The target is YghX, from Gammaproteobacteria.

Target sequence: MPFYGRQAPTADVAKIEAPLLLHFAELDTRINEGWPAYEAALKANNKVYEAYIYPGVNHGFHNDSTPRYDKSAADLAWQRTLKWFDKYLS

Starting binder sequence: SKYRYVAFIIPNKNGGVMFPFMAGKKGLSPEEKERLLKILAKIIELAFKYPDDPEVDEEIEELIKEANEILESN

The two are predicted to dock like this:
């Protein structure tokens, strides 16, 4: 049965058996607080992964629902997800 | 292929959410594959559009449940 839920903690990175694709949906403190240690654990355990950062784009406060939504970034993340599936599952 | 599934993370303020899927499983009908891809696209859209909304997070979890049911029914 597939699992869903929270990101595996850094201490559990060794248990990841799938190629991992990360999309950072906006600029936030994630890169400065947790990602460097997580990436080091991925590398130390020889995991297959790629990570992409999609900087927040201010579309104007009234661009009809979310101040930080960037549809171009979401579309790009989707295209990269499709390529990831093609690369590792077909 | 070497792998049975892929995983991806869409980080938010609270450390990201991992959505492990077993995509590419043999025996999926064309309709099941299309539905699975639509589910994944919706998850990405919702996560980017509403990164800190608990009601949206609940919708994402329901979509993950539907995807897992498709994968397990075959």
């Amino acid at each position: 049965m597939p699992f869903y839920g929270r990101q595996a903690p850094t201490a559990d990175v060794a248990k990841i058996e799938a190629p991992l694709l990360l999309h950072f949906a906006e600029l936030d403190t994630r890169i400065n607080e947790g990602w460097p240690a997580y990436e080091a654990a991925l590398k130390a355990n020889n995991k297959v992964y790629e990570a992409y950062i999609y900087p927040g784009v201010n579309h104007g406060f009234h661009n009809d629902s979310t101040p930080r939504y960037d549809k171009s970034a979401a579309d790009l993340a989707w295209q990269r997800t499709l390529k990831w599936f093609d690369k590792y599952l077909s | 292929s070497k792998y049975r599934y892929v995983a991806f993370i869409i980080p938010n303020k609270n450390g990201g959410v991992m959505f492990p899927f077993m995509a590419g499983k043999k025996g999926l009908s064309p309709e099941e594959k299309e539905r699975l891809l639509k589910i994944l696209a919706k998850i990405i859209e919702l996560a980017f559009k509403y990164p800190d909304d608990p009601e949206v997070d609940e919708e994402i979890e329901e979509l993950i449940k539907e995807a897992n049911e498709i994968l397990e029914s075959n």

Every structure and effect described here is a computed prediction, with no experiment to confirm it.

What happens if we swap the binder's Pro11 to Val, in its first strand? Predicted affinity is much higher. Proline rests against the target's His23, Phe24 and Arg30, but has no backbone NH to donate. Valine stays against Phe24 and Arg30 and forms backbone hydrogen bonds with His23 and Ala25, which probably explains the gain by extending the pairing between binder and target strands. This mutant becomes the parent sequence, the best design so far and the one on which further swaps are made.

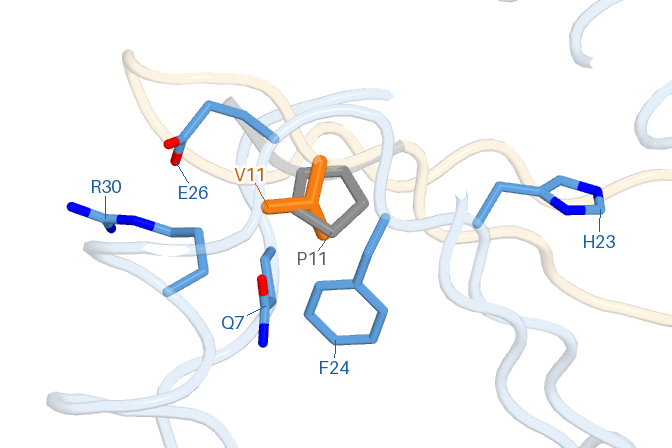
Pro11 to Val near the target's His23, Phe24 and Arg30, with the old side chain gray, the new one orange and target residues blue. These views use one predicted model apiece and draw its polar contacts as dashes; the discussion ignores those that don't recur across predictions.

How does Leu36 to Tyr fare, in the binder's first helix? Predicted affinity decreases, and the parent sequence stays. Leucine only grazes the target's Tyr4, and tyrosine finds no steady partner. The binder's Pro20 also loses its packing and backbone hydrogen bond with Tyr4, so the larger ring may disturb how that target loop sits.

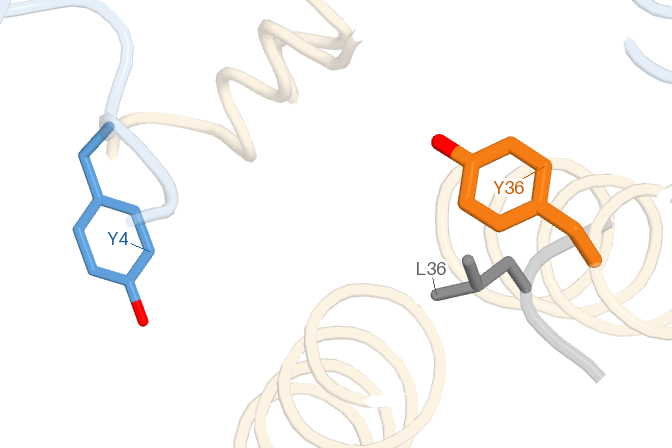
Leu36 to Tyr, with the target's Tyr4.

What about Lys33 to Arg, in the same helix? It is predicted to stabilize the complex, and it joins the parent sequence. Neither of these positively charged residues has a lasting contact with the target. Elsewhere, the binder's Met18 now meets the target's Ile16 and its Leu37 meets Trp78, but the contacts offer no direct explanation.

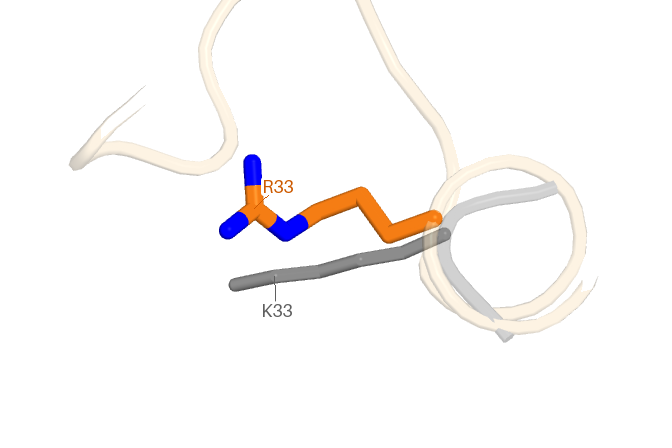
Lys33 to Arg, with no target residue near enough to draw.

What does Val6 to Leu do in the first strand? It is expected to hurt badly and is dropped. Valine sits among the target's Pro19, Trp84, Phe85 and Leu89. Leucine keeps these and reaches Tyr88, but the binder's nearby Phe8 comes away from Thr81 and Phe85. This hydrophobic site seems sized for valine, whose branching close to the backbone also suits a strand.

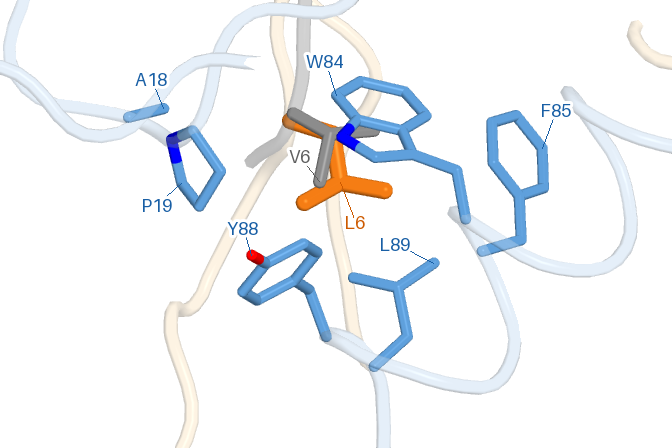
Val6 to Leu among the target's Pro19, Trp84, Phe85, Tyr88 and Leu89.

Suppose we make two swaps in the binder's second strand, Val17 to Leu and Met22 to Pro? Predicted affinity increases, and both enter the parent sequence. Valine barely reaches the target's Gly5, Arg6 and Gln7, whereas the longer leucine lies against Arg6. Proline keeps methionine's contact with the target's Met1, which the binder's Tyr5 and Pro20 now touch as well. The target's N-terminal loop may be better seated, though we cannot credit either swap alone.

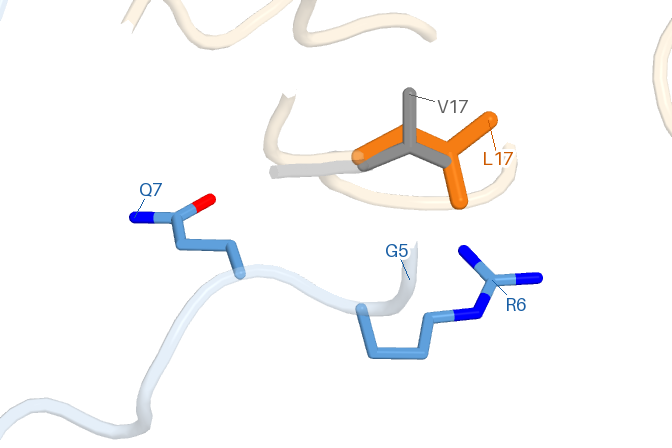
Val17 to Leu beside the target's Gly5, Arg6 and Gln7.

What comes of Gly24 to Pro, in the loop after that strand? Predicted affinity is far lower, so glycine stays. It has no steady target contact, and proline merely brushes the target's Leu89. Meanwhile the binder's Leu40 leaves Tyr4 and its Ile44 leaves Ala74. The loop may need glycine's flexibility to position the helix that follows.

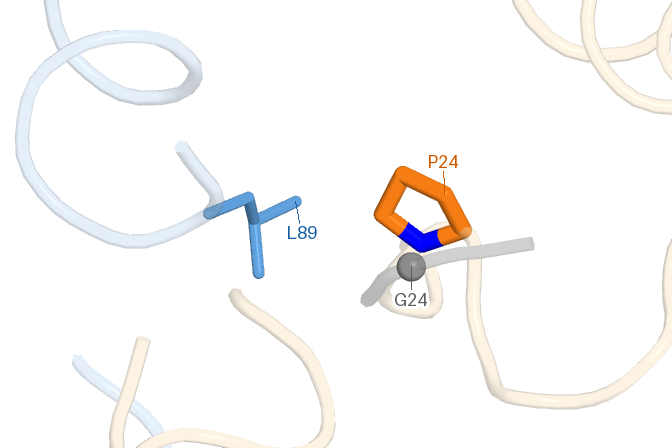
Gly24 to Pro near the target's Leu89.

How about Asn12 to Gly together with Gly27 to Pro, both in binder loops? The pair is predicted to destabilize the complex greatly and is discarded. Asn12 has a hydrogen bond to the target's Arg30, involving the backbone, and it disappears with glycine. Position 27 holds no steady contact either way. The lost bond or the changed loop flexibility could be responsible, and this mutant cannot separate them.

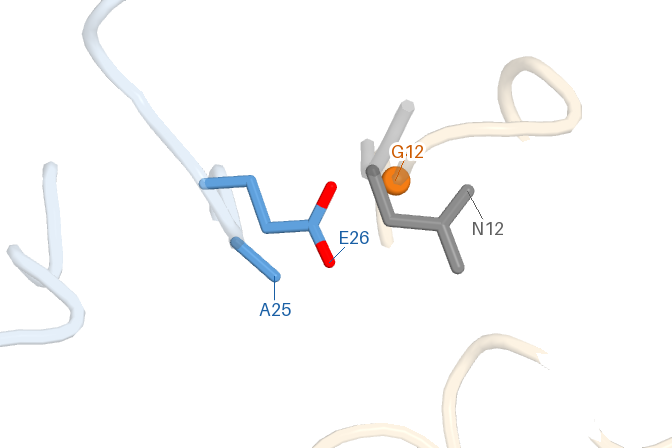
Asn12 to Gly near the target's Ala25 and Glu26.

And Gly16 to Pro, in the second strand? Predicted affinity decreases sharply, and we keep the parent sequence. Proline retains glycine's backbone hydrogen bond with the target's Gln7 and even leans against that residue. The local contacts therefore do not explain the drop, though the strand may need a backbone shape that comes easily to glycine.

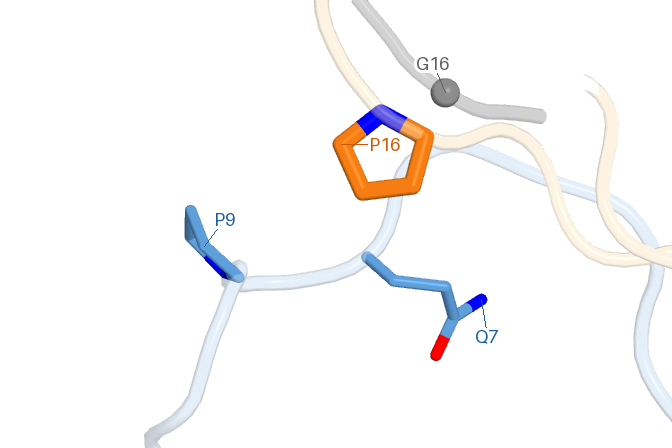
Gly16 to Pro, with the target's Gln7 and Pro9.

What follows from Ile9 to Trp in the first strand, with Asn14 to Glu in the next loop? The combination is expected to hurt severely and is set aside. In the parent sequence, Ile9 nestles against the target's Gln7, Leu20 and Leu22 while its backbone bonds to Leu21 and His23, and Asn14 only skims Arg30. The mutant cannot be placed reliably on the target, so its contacts are unknown. Crowding by tryptophan is plausible, but the glutamate may contribute.

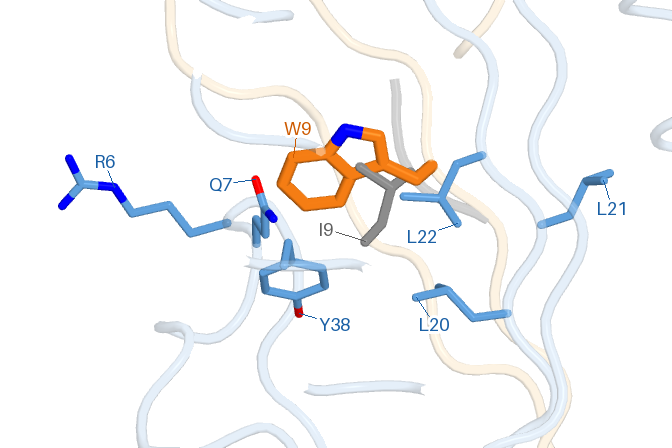
Ile9 to Trp, with the target's Gln7, Leu20, Leu21, Leu22 and Tyr38.

What does Val6 to Leu do on the present parent sequence? Again predicted affinity is much lower, and valine stays. As before, leucine adds the target's Tyr88 to valine's partners. This time the binder's Phe19 loses its contact with Tyr4 and its Pro20 loses a hydrogen bond there. The same result in two backgrounds strengthens the inference that this site wants a compact side chain.

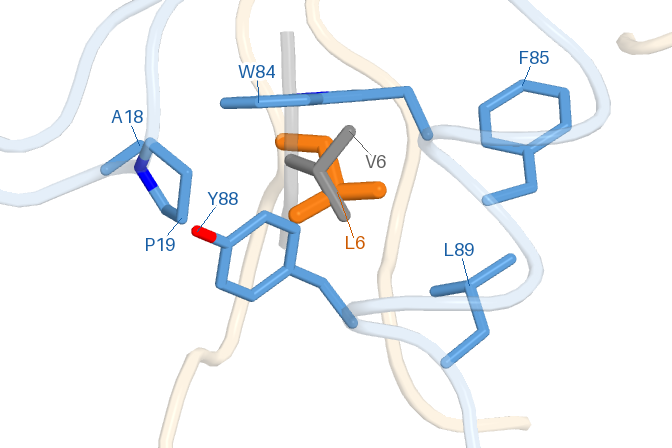
Val6 to Leu, surrounded by the target's Pro19, Trp84, Phe85, Tyr88 and Leu89.

How does Ile9 to Phe behave on its own? It is predicted to destabilize the complex strongly and is not kept. Phenylalanine preserves isoleucine's packing and backbone bonds and extends to the target's Tyr38, while the binder's Pro20 slips off Met1. Little is visibly lost, but together with the tryptophan mutant this suggests that an aromatic ring fits poorly beside the target's Leu20 and Leu22.

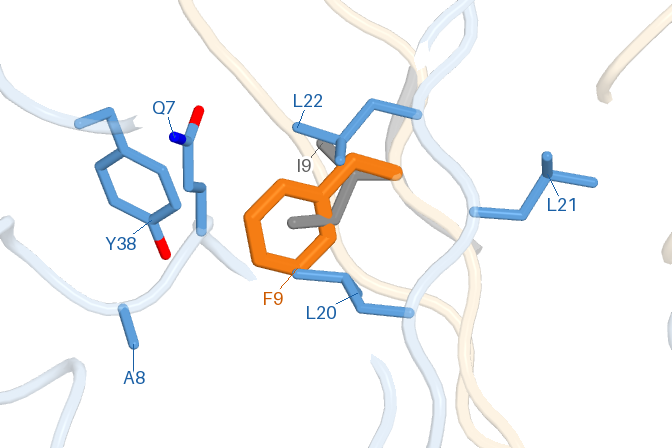
Ile9 to Phe beside the target's Gln7, Leu20, Leu22 and Tyr38.

What if we swap Met18 to Val, in the second strand? Predicted affinity decreases steeply, so methionine remains. Both residues form a backbone hydrogen bond with the target's Gly5, and valine also touches Gln7. Farther away, the binder's Ser1 loses its backbone bond to Ser90, and its Leu40 and Ile44 leave Tyr4 and Ala74. A short, branched side chain here may shift how the whole binder sits.

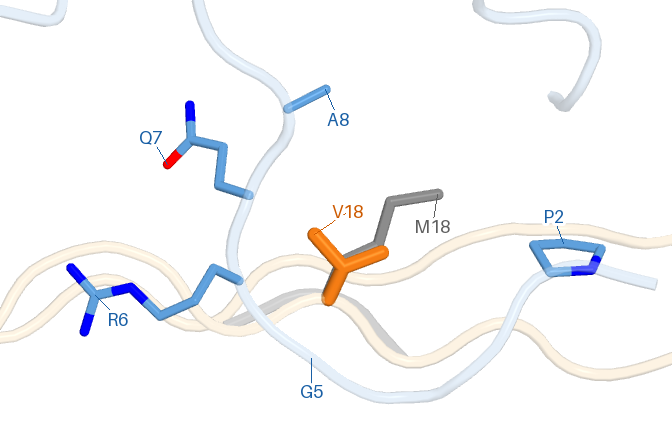
Met18 to Val near the target's Gly5, Arg6 and Gln7.

Where does Phe21 to Ile in the second strand, with Leu40 to Met in the first helix, take us? To a far lower predicted affinity, so neither is carried forward. Phe21 covers the target's Phe85 and Leu89, but isoleucine reaches only Phe85. Methionine keeps Leu40's contacts with Trp78 and Phe85 and gives up Tyr4. Each swap thins the hydrophobic packing, and either could account for the loss.

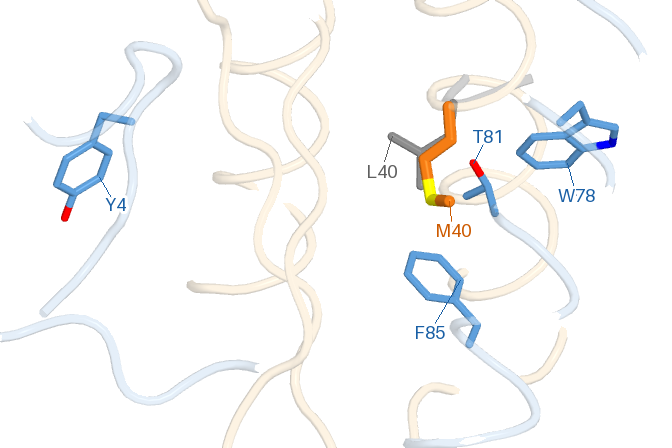
Leu40 to Met, with the target's Tyr4, Trp78, Thr81 and Phe85.

What about Pro51 to Lys in a loop, plus Leu71 to Tyr in the binder's second helix? They are expected to hurt, and the parent sequence stands. Position 51 has no steady target partner before or after. Leu71 lies against the target's Phe3 and Tyr4, whereas tyrosine keeps only Tyr4, and the binder's Tyr5, Pro20 and Pro22 all let go of Met1. A looser hold on the N-terminal loop may be the cause, though losing proline's rigidity could also matter.

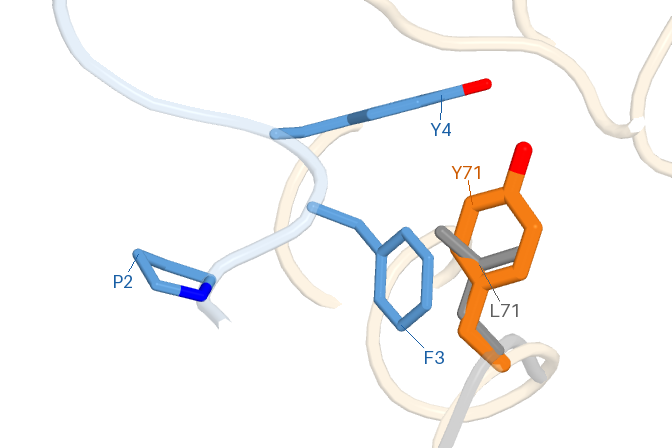
Leu71 to Tyr beside the target's Pro2, Phe3 and Tyr4.

Back in the second strand, what is the effect of Gly16 to Leu? Predicted affinity is much lower, and the swap is dropped. The backbone bond with the target's Gln7 survives, and the binder's Glu61 gains a salt bridge to Arg6, but its Pro20 and Pro22 leave Met1. Since rigid proline and flexible leucine both fare poorly, this position probably needs glycine's small size or its backbone freedom.

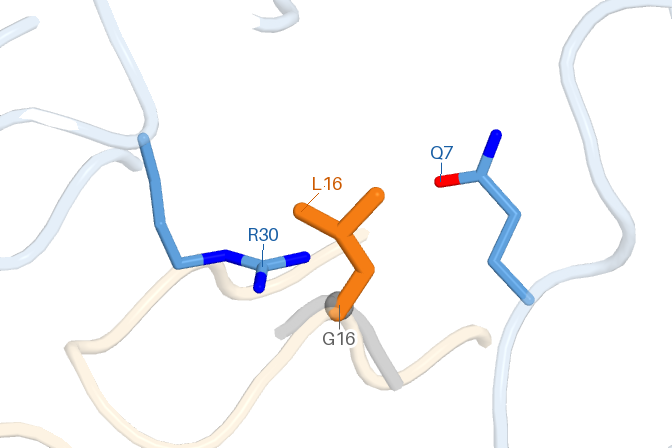
Gly16 to Leu, with the target's Gln7 and Arg30.

What do Asn12 to Tyr and Leu71 to Met do together? They are predicted to destabilize the complex considerably, and both are left behind. Tyrosine loses the hydrogen bond to the target's Arg30 and hardly touches Ala25. Methionine stays on Tyr4 but trades Phe3 for Met1. Those same losses appeared in earlier mutants at these positions, which suggests that the contacts matter, though neither position has been changed alone.

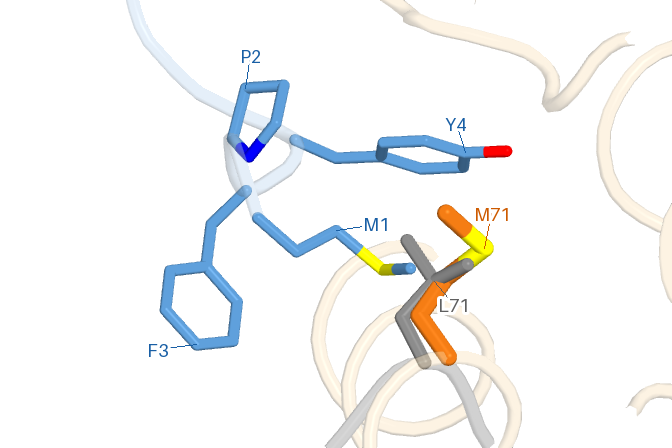
Leu71 to Met along the target's Met1, Pro2, Phe3 and Tyr4.

How does the second strand respond to Met18 to Thr? Predicted affinity decreases greatly, so methionine stays. Threonine keeps the backbone bond to the target's Gly5 and adds contact with Phe3, yet the binder's Pro20 and Pro22 lose Met1. Polar threonine and nonpolar valine share a short, branched shape, so shape is a likelier problem than polarity.

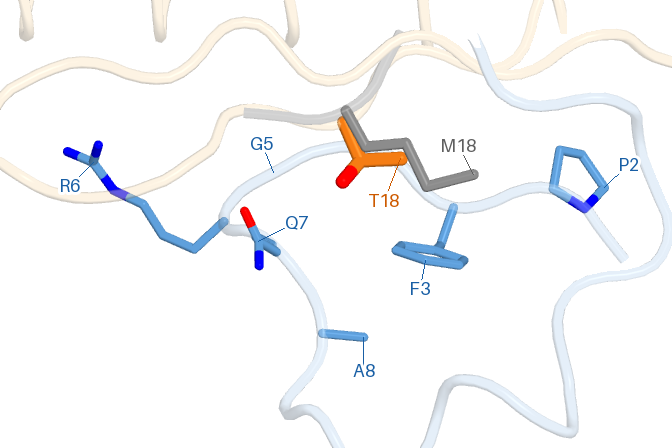
Met18 to Thr near the target's Phe3, Gly5 and Gln7.

What happens with Phe21 to Asp, in the same strand? It is expected to hurt a great deal and is discarded. The packing against the target's Phe85 and Leu89 vanishes, and aspartate only grazes Phe3. The binder's Tyr5 also leaves Met1 and Pro2. A small charged group is a poor match for a hydrophobic patch, and since the isoleucine mutant also lost Leu89, the ring's reach probably matters too.

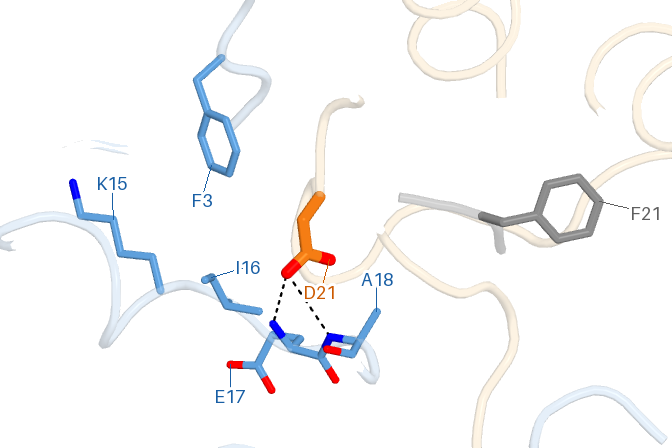
Phe21 to Asp, with the old binder laid onto the new pose and the target's Phe3, Ile16, Glu17 and Ala18 drawn.

And the neighboring swap, Pro22 to Ser? Predicted affinity is far lower, and proline is retained. Proline rests on the target's Met1, while serine makes no steady contact. The binder's Tyr5 and Pro20 lose Met1 too, and its Phe19 leaves Tyr4. A nonpolar side chain here, whether proline or the original methionine, appears to help hold the target's N-terminus.

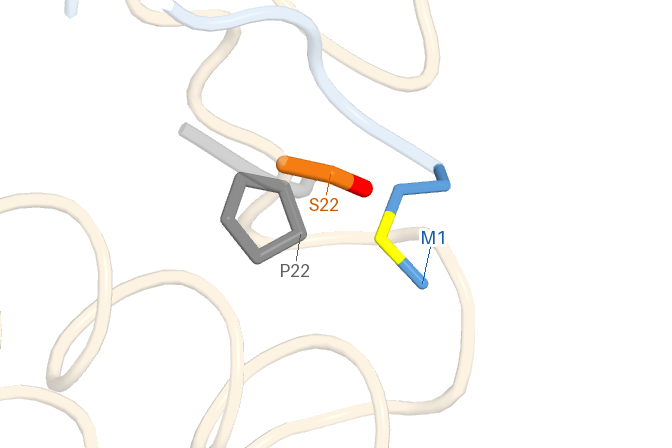
Pro22 to Ser, with the target's Met1.

The best design overall carries Pro11 to Val, Lys33 to Arg, Val17 to Leu and Met22 to Pro. Its interface is modelled with confidence, and its predicted affinity is much higher than that of the starting binder.

Final binder sequence: SKYRYVAFIIVNKNGGLMFPFPAGKKGLSPEERERLLKILAKIIELAFKYPDDPEVDEEIEELIKEANEILESN

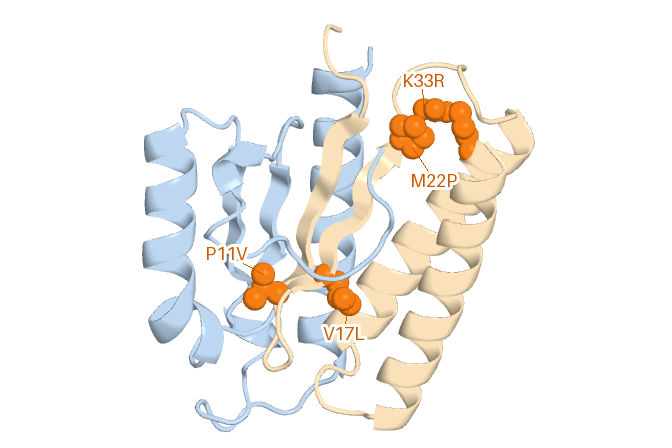
The final complex, with the target pale blue, the binder pale orange and the side chains that differ from the start as orange spheres.

So what does YghX want from a binder? The predictions favor backbone pairing along the target's Pro19 to Ala25, supplied by the binder's Ala7, Ile9 and Val11, with a residue at 11 that can donate a backbone hydrogen bond. Side chains at 6 and 9 do best when aliphatic and closely fitted, as valine and isoleucine are. Asn12, which bonds to the target's Arg30, seems worth keeping.

They also favor a second strand that follows the target's N-terminal loop, with glycine at 16, unbranched methionine at 18 and a nonpolar residue at 22. In the final model, the binder's Leu17, Pro20 and Leu71 add packing on that loop. The target's helical face is covered by hydrophobic side chains, with the binder's Phe21 on Phe85 and Leu89, Leu40 and Ile44 on Trp78, and Phe48 around Ala73, Ala74 and Ala77. Arginine at 33 is favored for reasons that remain unclear.

The predictions disfavor extra bulk at 6, 9 and 36, short branched residues at 18, a negative charge at 21, serine at 22, and proline in place of Gly16 or Gly24. An added contact is no guarantee of higher predicted affinity, particularly when the hold on the target's Met1 or Tyr4 loosens with it.